Researcher: The target is a protein adenylyltransferase, with this sequence: MYVIETLRRHGKEIRERFSVRRMGVFGSYARGDQREGSDVDILVEFDKPTFDNFMDLSIYLKDLLGKEVDLVTPNSLSPYIRPMVEKEVVWCG

The starting nanobody is: EVQLVESGGRLVRTGGSLRLSCAASGFISSIFGMGWFRQAPGKEREVVAAISLRTGTSWHADSVKGRFTISRDNAKNTVYLQMNSLKPEDTAVYYCAAKAIYPRTGEIVTYWGQGTQVTVSS

A model of the two together, with the target as the first chain:
Amino acid sequence: MYVIETLRRHGKEIRERFSVRRMGVFGSYARGDQREGSDVDILVEFDKPTFDNFMDLSIYLKDLLGKEVDLVTPNSLSPYIRPMVEKEVVWCG
Amino acid sequence: EVQLVESGGRLVRTGGSLRLSCAASGFISSIFGMGWFRQAPGKEREVVAAISLRTGTSWHADSVKGRFTISRDNAKNTVYLQMNSLKPEDTAVYYCAAKAIYPRTGEIVTYWGQGTQVTVSS
């Protein structure tokens, strides 16, 4: 239920297991206007961006939050939306 | 078991375009993500792009960003790699990979295809 608090509580594990430099929530869960069933939009910066780190984090977060997760890296954002996402993001550690 | 078959690799000229395909078969319900890797002779295999089959969210390595695009067709259990503005340094064997999670054990397994050769000439 408390997505941002849950992610913050697990921050050390997330950083160590998946080589995450920092991670934040954007979109409806950052704004607080999410609907039931909304995917959680998560912006992640990896120290080591690997296939395993990206994929394994995505399934870990789905299990942790009980919700579908859109896991996005900064380089996958278009230059048109990146500034808006970066203003909106609530960093979880 | 999951089987992955890549196709589409061939010789192309610098500046050209090519689309690779990877079809998944077998126990495909366990697959939650797929990606493309490449390996040039004498170099380590490197990730090129990845995509979630659950959400469609994708990621691309910096070296190919803006030129390569991964996409999916869940109805065909296939992912694609659209490669534009090809350069000689893109010459490599391209491998498809899939991540599967088995619900009975919770085990996460990576499956690999056999590879498809892409050669970019000057």

Where do they meet?

Modeller: The binder covers a helical patch containing target Phe51, Phe54, Met55 and Ile59, flanked by acidic Asp52 and Asp56. Its CDR2 also reaches target Glu68 and the strand carrying Asp70, Leu71 and Val72. Numbering is sequential along each chain, not an antibody scheme. All structures and changes in binding here are predictions, not measurements.

Researcher: What does binder Thr57 to Ser do?

Modeller: This CDR2 threonine hydrogen-bonds to target Asp70 and rests against Val72. The substitution is predicted to boost binding. Serine keeps that bond, sits against target Asp70 and adds a hydrogen bond to the Leu71 backbone. Losing the methyl group probably lets the hydroxyl settle closer to the strand. This variant becomes the reference, the running best on which each trial is built and judged.

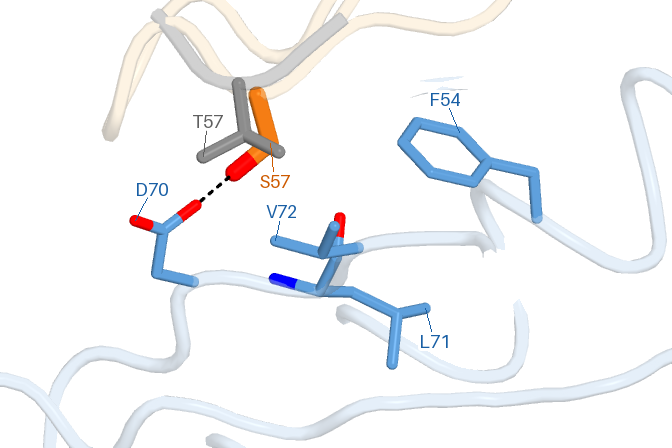
Binder Thr57 to Ser, with the old side chain gray, the new one orange, and target Phe54, Asp70, Leu71 and Val72 blue. Here and below, any dashes link polar atoms that lie close in one sampled model; the text follows the consensus of the predictions, so the two can differ.

Researcher: And binder Phe32 to Ser, together with Ser57 to Thr?

Modeller: Phe32, in CDR1, lies against target Met55 and Ile59, while binder Ser57 bonds to the strand. The predicted effect is strongly negative, and no reliable pose emerges. Threonine alone was less costly in the previous comparison, so losing the ring's hydrophobic contact probably adds to the damage.

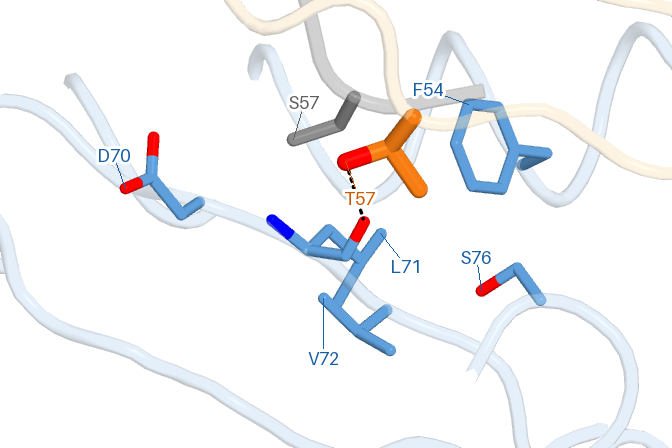
Binder Ser57 to Thr beside target Asp70, Leu71 and Val72.

Researcher: What about binder Ala97 to Ile, in CDR3?

Modeller: The alanine touches target Phe51. With isoleucine, the design is far less likely to bind, by the model. Its placement is uncertain, but a branched side chain may simply not fit where a methyl group meets the ring.

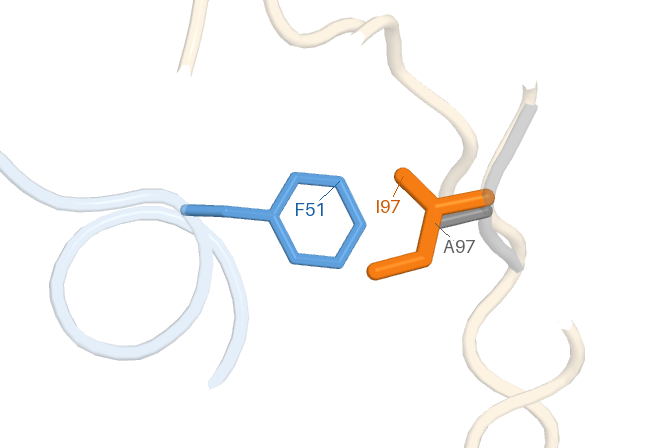
Binder Ala97 to Ile next to target Phe51.

Researcher: Binder Ala50, in CDR2, also contacts target Phe51. How does Ala50 to Arg fare?

Modeller: It is expected to reduce affinity sharply, and yields no dependable complex. Arginine would likely crowd this nonpolar patch and bury a charge there.

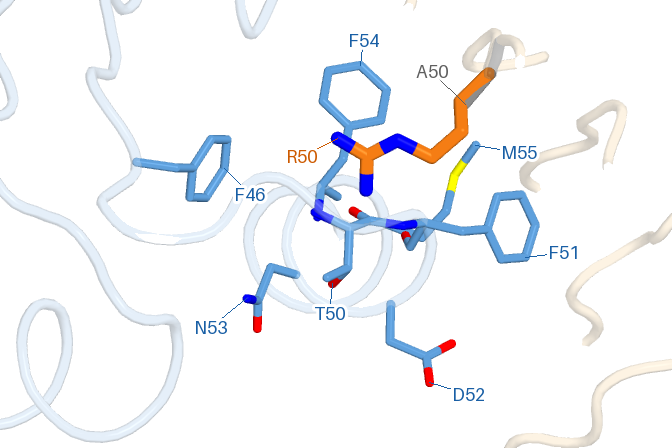
Binder Ala50 to Arg, laid onto the earlier design's pose near target Phe51, Phe54 and Met55.

Researcher: What happens with binder Ile108 to Pro?

Modeller: This CDR3 isoleucine only grazes target Asp56 and Ile59. The variant outperforms the reference in silico and replaces it. Proline grazes the same residues, so contacts don't explain the gain; its ring might steady the loop.

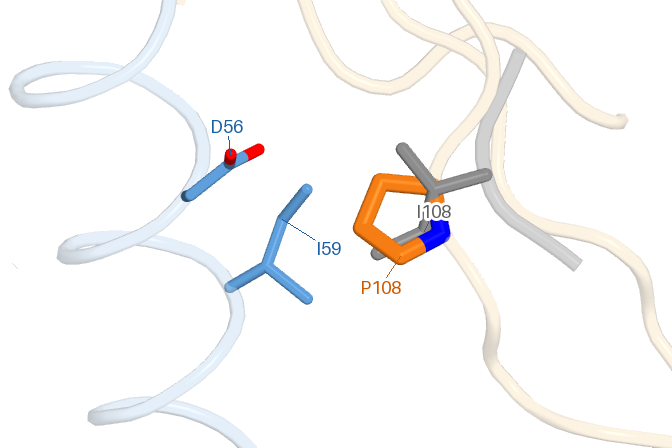
Binder Ile108 to Pro near target Asp56 and Ile59.

Researcher: Suppose binder Ser52 to Leu comes with Ile101 to Ala.

Modeller: Ser52, in CDR2, hardly reaches target Phe54 and Met55, and Ile101, in CDR3, leans on target Ile59. The pair is expected to enhance affinity, and both substitutions enter the reference. Leucine nestles against target Phe54, Met55 and Leu71, while alanine still meets Ile59. Binder Arg54 leaves the similarly charged target Lys62 and gains a salt bridge to target Asp39. Binder Thr55 gains a hydrogen bond to target Asp70, though the binder's Ser58 backbone loses one to target Ser76. Filling a hydrophobic gap is a plausible reason, but neither substitution is tested alone.

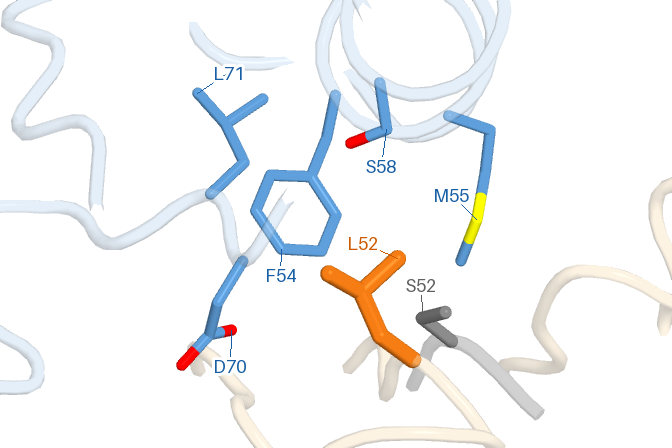
Binder Ser52 to Leu among target Phe54, Met55 and Leu71.

Researcher: How about binder Gly35 to Lys, in CDR1?

Modeller: The glycine makes faint contact with target Phe51. Lysine is predicted to diminish binding greatly, leaving no trustworthy pose. There is probably too little room beside that ring for a long, charged side chain.

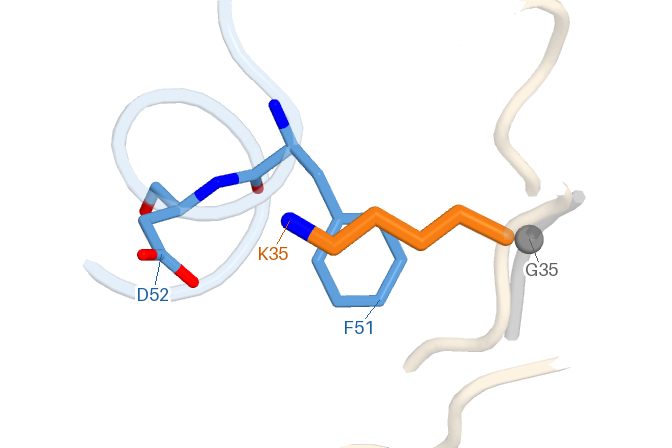
Binder Gly35 to Lys, laid onto the earlier design's pose beside target Phe51 and Asp52.

Researcher: And binder Gly33 to Leu, in the same loop?

Modeller: Gly33 brushes target Phe51 and Met55. The variant underperforms badly in silico and cannot be placed with confidence. Leucine suits those neighbours chemically, so the trouble may be its size, or a backbone shape that needs glycine.

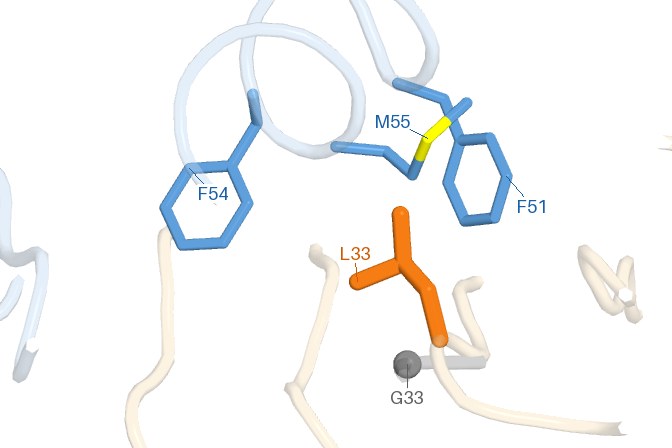
Binder Gly33 to Leu with target Phe51, Phe54 and Met55.

Researcher: What does binder Ile51 to Val do?

Modeller: This CDR2 residue has only marginal contact with target Met55. Predicted binding is essentially unchanged, so the reference keeps isoleucine. Valine is equally peripheral, suggesting that the extra carbon contributes little.

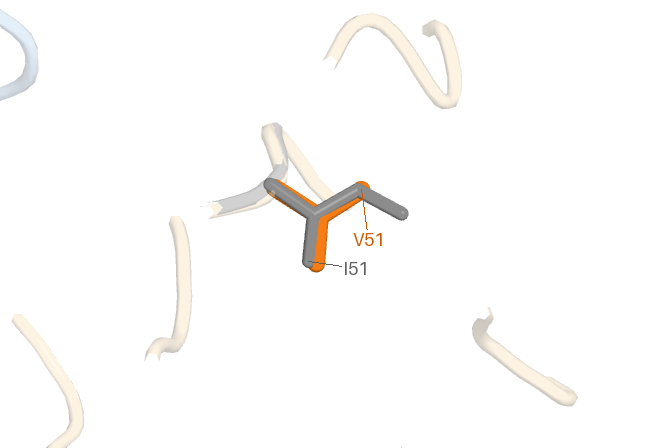
Binder Ile51 to Val, with no target residue close enough to draw.

Researcher: What about binder Gly33 to Met plus Ser57 to Asn?

Modeller: The glycine skims target Phe51 and Met55, and the serine hydrogen-bonds to target Asp70. Together the substitutions have a large negative predicted effect, with no reliable structure to inspect. Crowding at binder position 33 would agree with the leucine trial, but asparagine may contribute too.

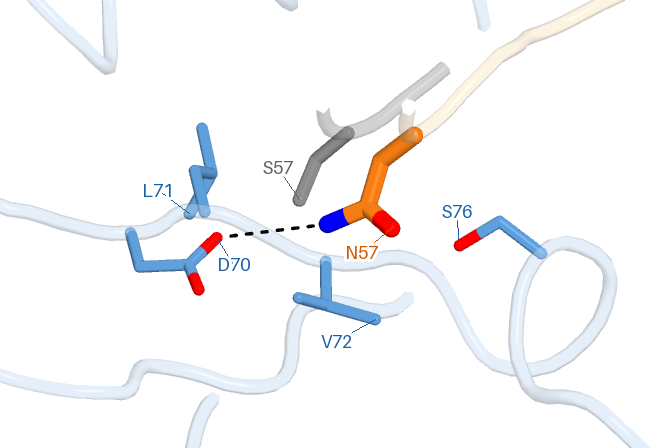
Binder Ser57 to Asn beside target Asp70, Leu71, Val72 and Ser76.

Researcher: And binder Ser57 to Ile alone?

Modeller: Serine again starts with its bond to target Asp70. Isoleucine is expected to reduce affinity substantially. It presses against target Asp70 and Val72 but has no hydroxyl to offer. Binder Thr55 also loses its bond to target Asp70, and binder Ala50 its contact with target Phe54. Alongside the threonine result, this suggests that the strand favors a small hydrogen-bond donor over branched bulk.

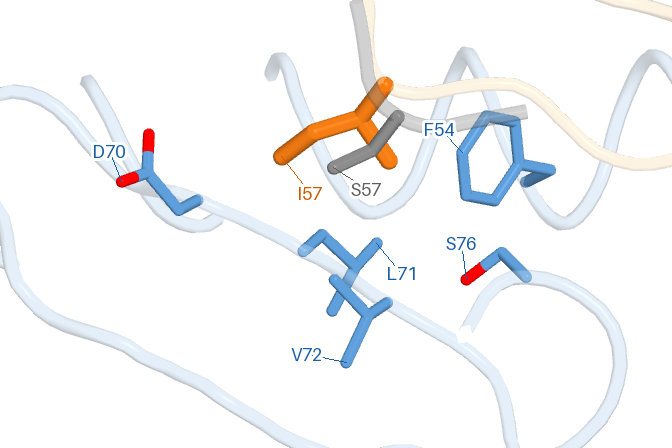
Binder Ser57 to Ile with target Phe54, Asp70, Leu71 and Val72.

Researcher: How do binder Phe32 to Leu and Thr110 to Gln fare together?

Modeller: In the reference, Phe32 rests on target Ser58 and Ile59, while Thr110, in CDR3, scarcely meets target Phe51 and Asp52. This variant is less likely to bind, by the model. Leucine retains only target Ile59, and glutamine settles against target Phe51. Reduced coverage of the helix may outweigh the new contact, though the two effects cannot be separated.

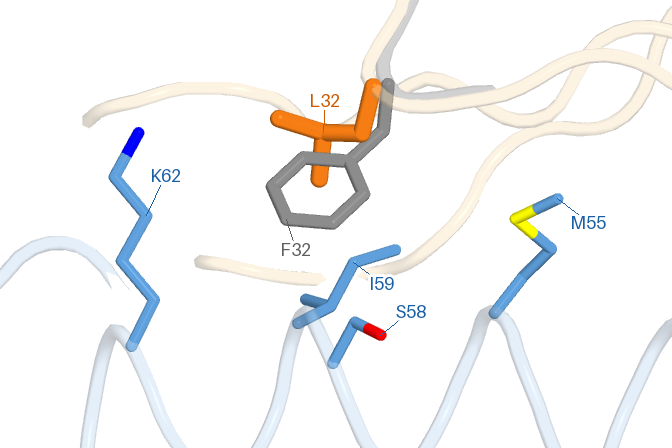
Binder Phe32 to Leu near target Met55, Ser58, Ile59 and Lys62.

Researcher: What of the binder's own Ser58 to Ala?

Modeller: That CDR2 serine lightly touches target Ser76. The variant performs about as well as the reference in silico and is not carried forward. Alanine makes the same slight contact, so the hydroxyl seems dispensable. Binder Lys65 comes near target Arg82, another positive charge, without an evident net cost.

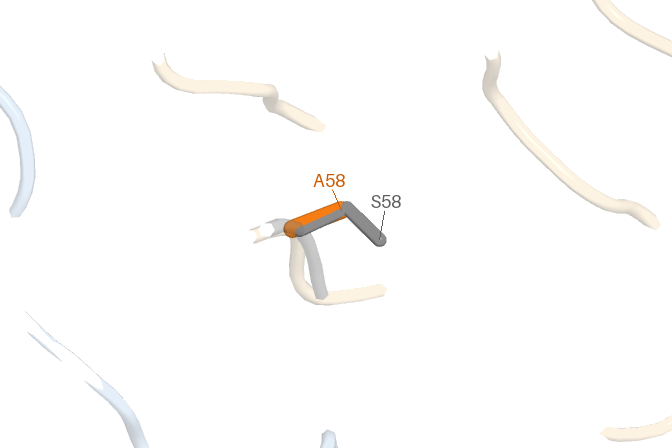
Binder Ser58 to Ala, with no target residue near enough to show.

Researcher: Take binder Gly35 to Pro with Trp59 to Met.

Modeller: Gly35 just reaches target Phe51, and Trp59, in CDR2, spreads over target Pro49, Thr50 and Phe54. The combination is predicted to diminish binding severely, and no credible pose results. Proline could distort the backbone, and methionine gives up a broad aromatic surface; either or both could be responsible.

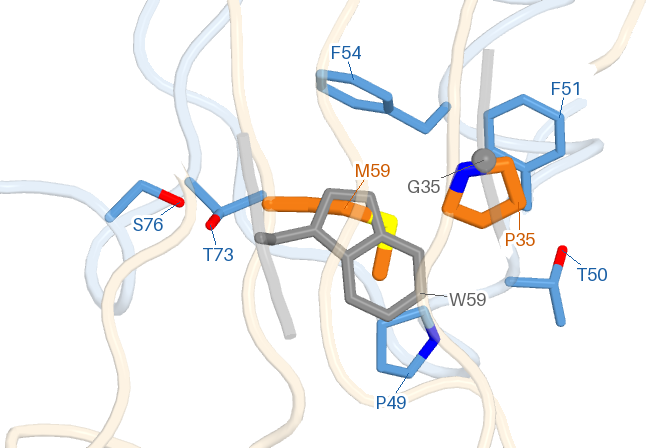
Binder Trp59 to Met and Gly35 to Pro around target Pro49, Thr50, Phe51 and Phe54.

Researcher: What follows from binder Phe32 to Ala and Lys99 to Trp?

Modeller: Phe32 covers target Ser58 and Ile59. Lys99, in CDR3, lies along target Phe51 and Met55 and forms salt bridges with Asp52 and Asp56. The predicted effect is heavily negative. The binder adopts a different pose, with tryptophan hydrogen-bonding to target Ser78 and contacting it, Tyr80 and Ile81, while alanine grazes target Leu77 and Ile81. Removing both the ring and the charge probably undermines the original site.

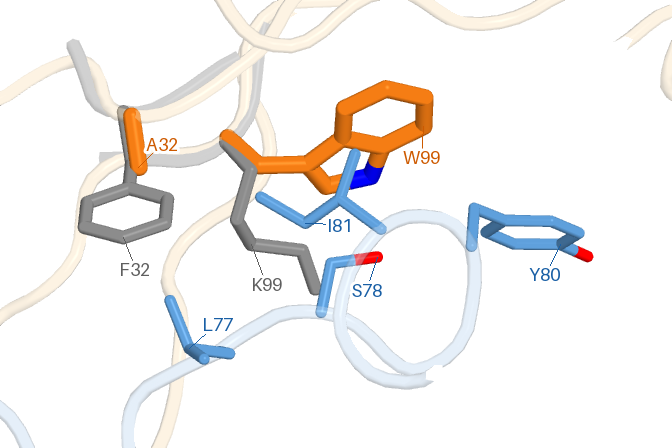
Binder Lys99 to Trp and Phe32 to Ala, with the old binder laid onto the new pose near target Leu77, Ser78, Tyr80 and Ile81.

Researcher: And binder Phe32 to Asp with Ser57 to Gly?

Modeller: The ring starts against target Ser58 and Ile59, the hydroxyl bonded to target Asp70. This pair underperforms by a wide margin in silico. Aspartate still touches target Ile59, and glycine bonds to Asp70 through its own backbone. Binder Arg54 loses its bridge to target Asp39 and approaches target Lys62, while binder Thr55 switches its bond from target Asp70 to the Val69 backbone. Binder Leu52 gains contact with target Ser58, and binder Ala101 leaves target Ile59. A charge on a nonpolar surface and a looser CDR2 are both plausible causes.

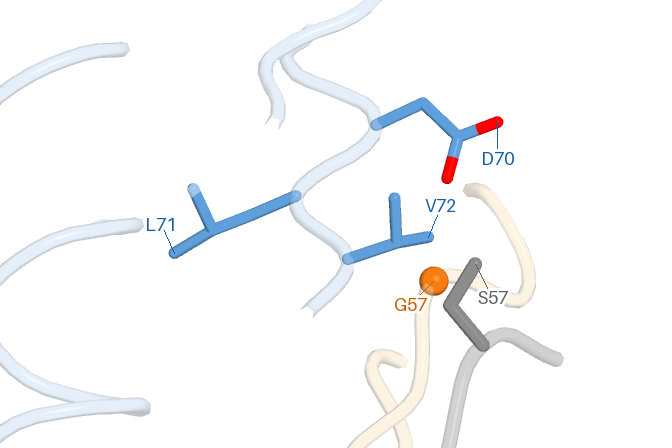
Binder Ser57 to Gly beside target Asp70, Leu71 and Val72.

Researcher: What does binder Glu107 to Ser do?

Modeller: This CDR3 glutamate has no persistent target contact. Expected affinity stays about level, and the reference stands. Serine finds no steady partner either, which probably explains the indifference.

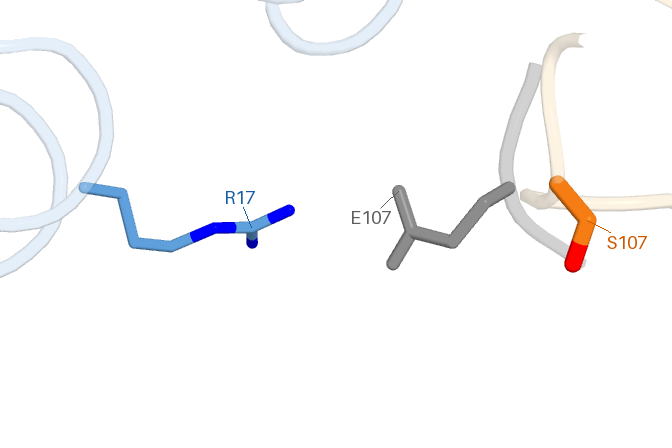
Binder Glu107 to Ser with target Arg17.

Researcher: How about binder Leu52 to Ala and Arg54 to Lys?

Modeller: The leucine contacts target Phe54, Met55 and Leu71, and the arginine bridges target Asp39 and Glu68. These substitutions are predicted to diminish binding. Alanine makes no lasting contact, and lysine holds only target Glu68. Binder Thr55 loses its bond to target Asp70, although binder Phe32 picks up target Met55 and binder Asp62 bonds to target Asn75. Both the lost packing and the lost bridge may matter.

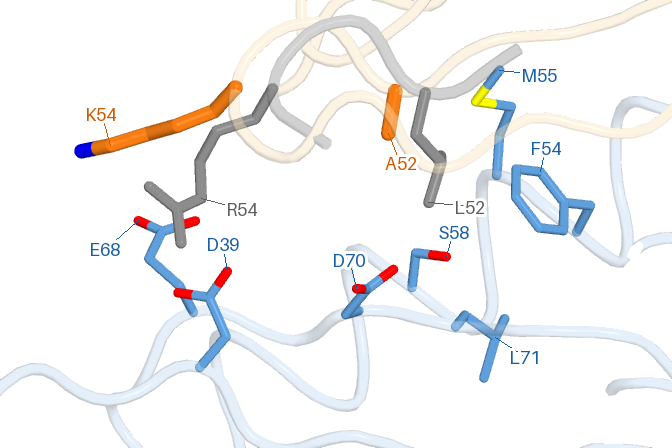
Binder Leu52 to Ala and Arg54 to Lys among target Asp39, Phe54, Met55, Glu68 and Leu71.

Researcher: Which design ranks highest overall?

Modeller: The one combining binder Thr57 to Ser, Ile108 to Pro, Ser52 to Leu and Ile101 to Ala. It far outperforms the start in silico, with a confidently predicted interface. Its sequence is: EVQLVESGGRLVRTGGSLRLSCAASGFISSIFGMGWFRQAPGKEREVVAAILLRTGSSWHADSVKGRFTISRDNAKNTVYLQMNSLKPEDTAVYYCAAKAAYPRTGEPVTYWGQGTQVTVSS

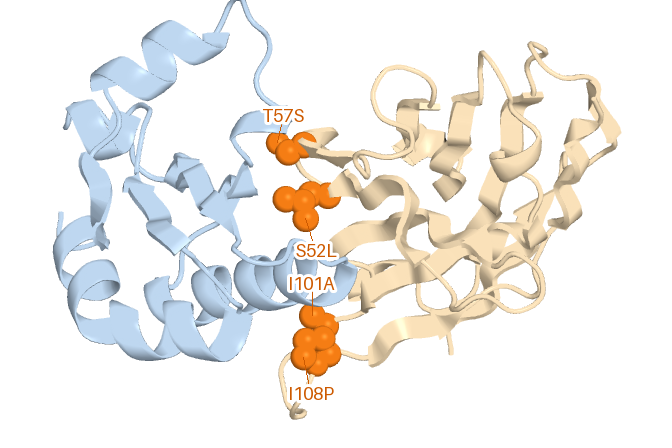
The whole final complex, target pale blue and binder pale orange, with side chains that differ from the start as orange spheres.

Researcher: What does this target want from a binder?

Modeller: The predictions favor close hydrophobic cover of its helical patch. On the binder, that means aromatic Phe32, Phe37 and Trp59, aliphatic Leu52, and compact Ala101 and Pro108 beside target Ile59. Around this core, they favor positive charges and hydroxyls facing acids: binder Lys99 with target Asp52 and Asp56, binder Arg54 with target Asp39 and Glu68, and binder Thr55 and Ser57 with target Asp70. Several of these preferences rest only on contacts or paired substitutions.

The predictions argue against branched bulk at binder position 57, and against enlarging binder Gly33, Gly35, Ala50 or Ala97, whose small size appears to leave room for target Phe51.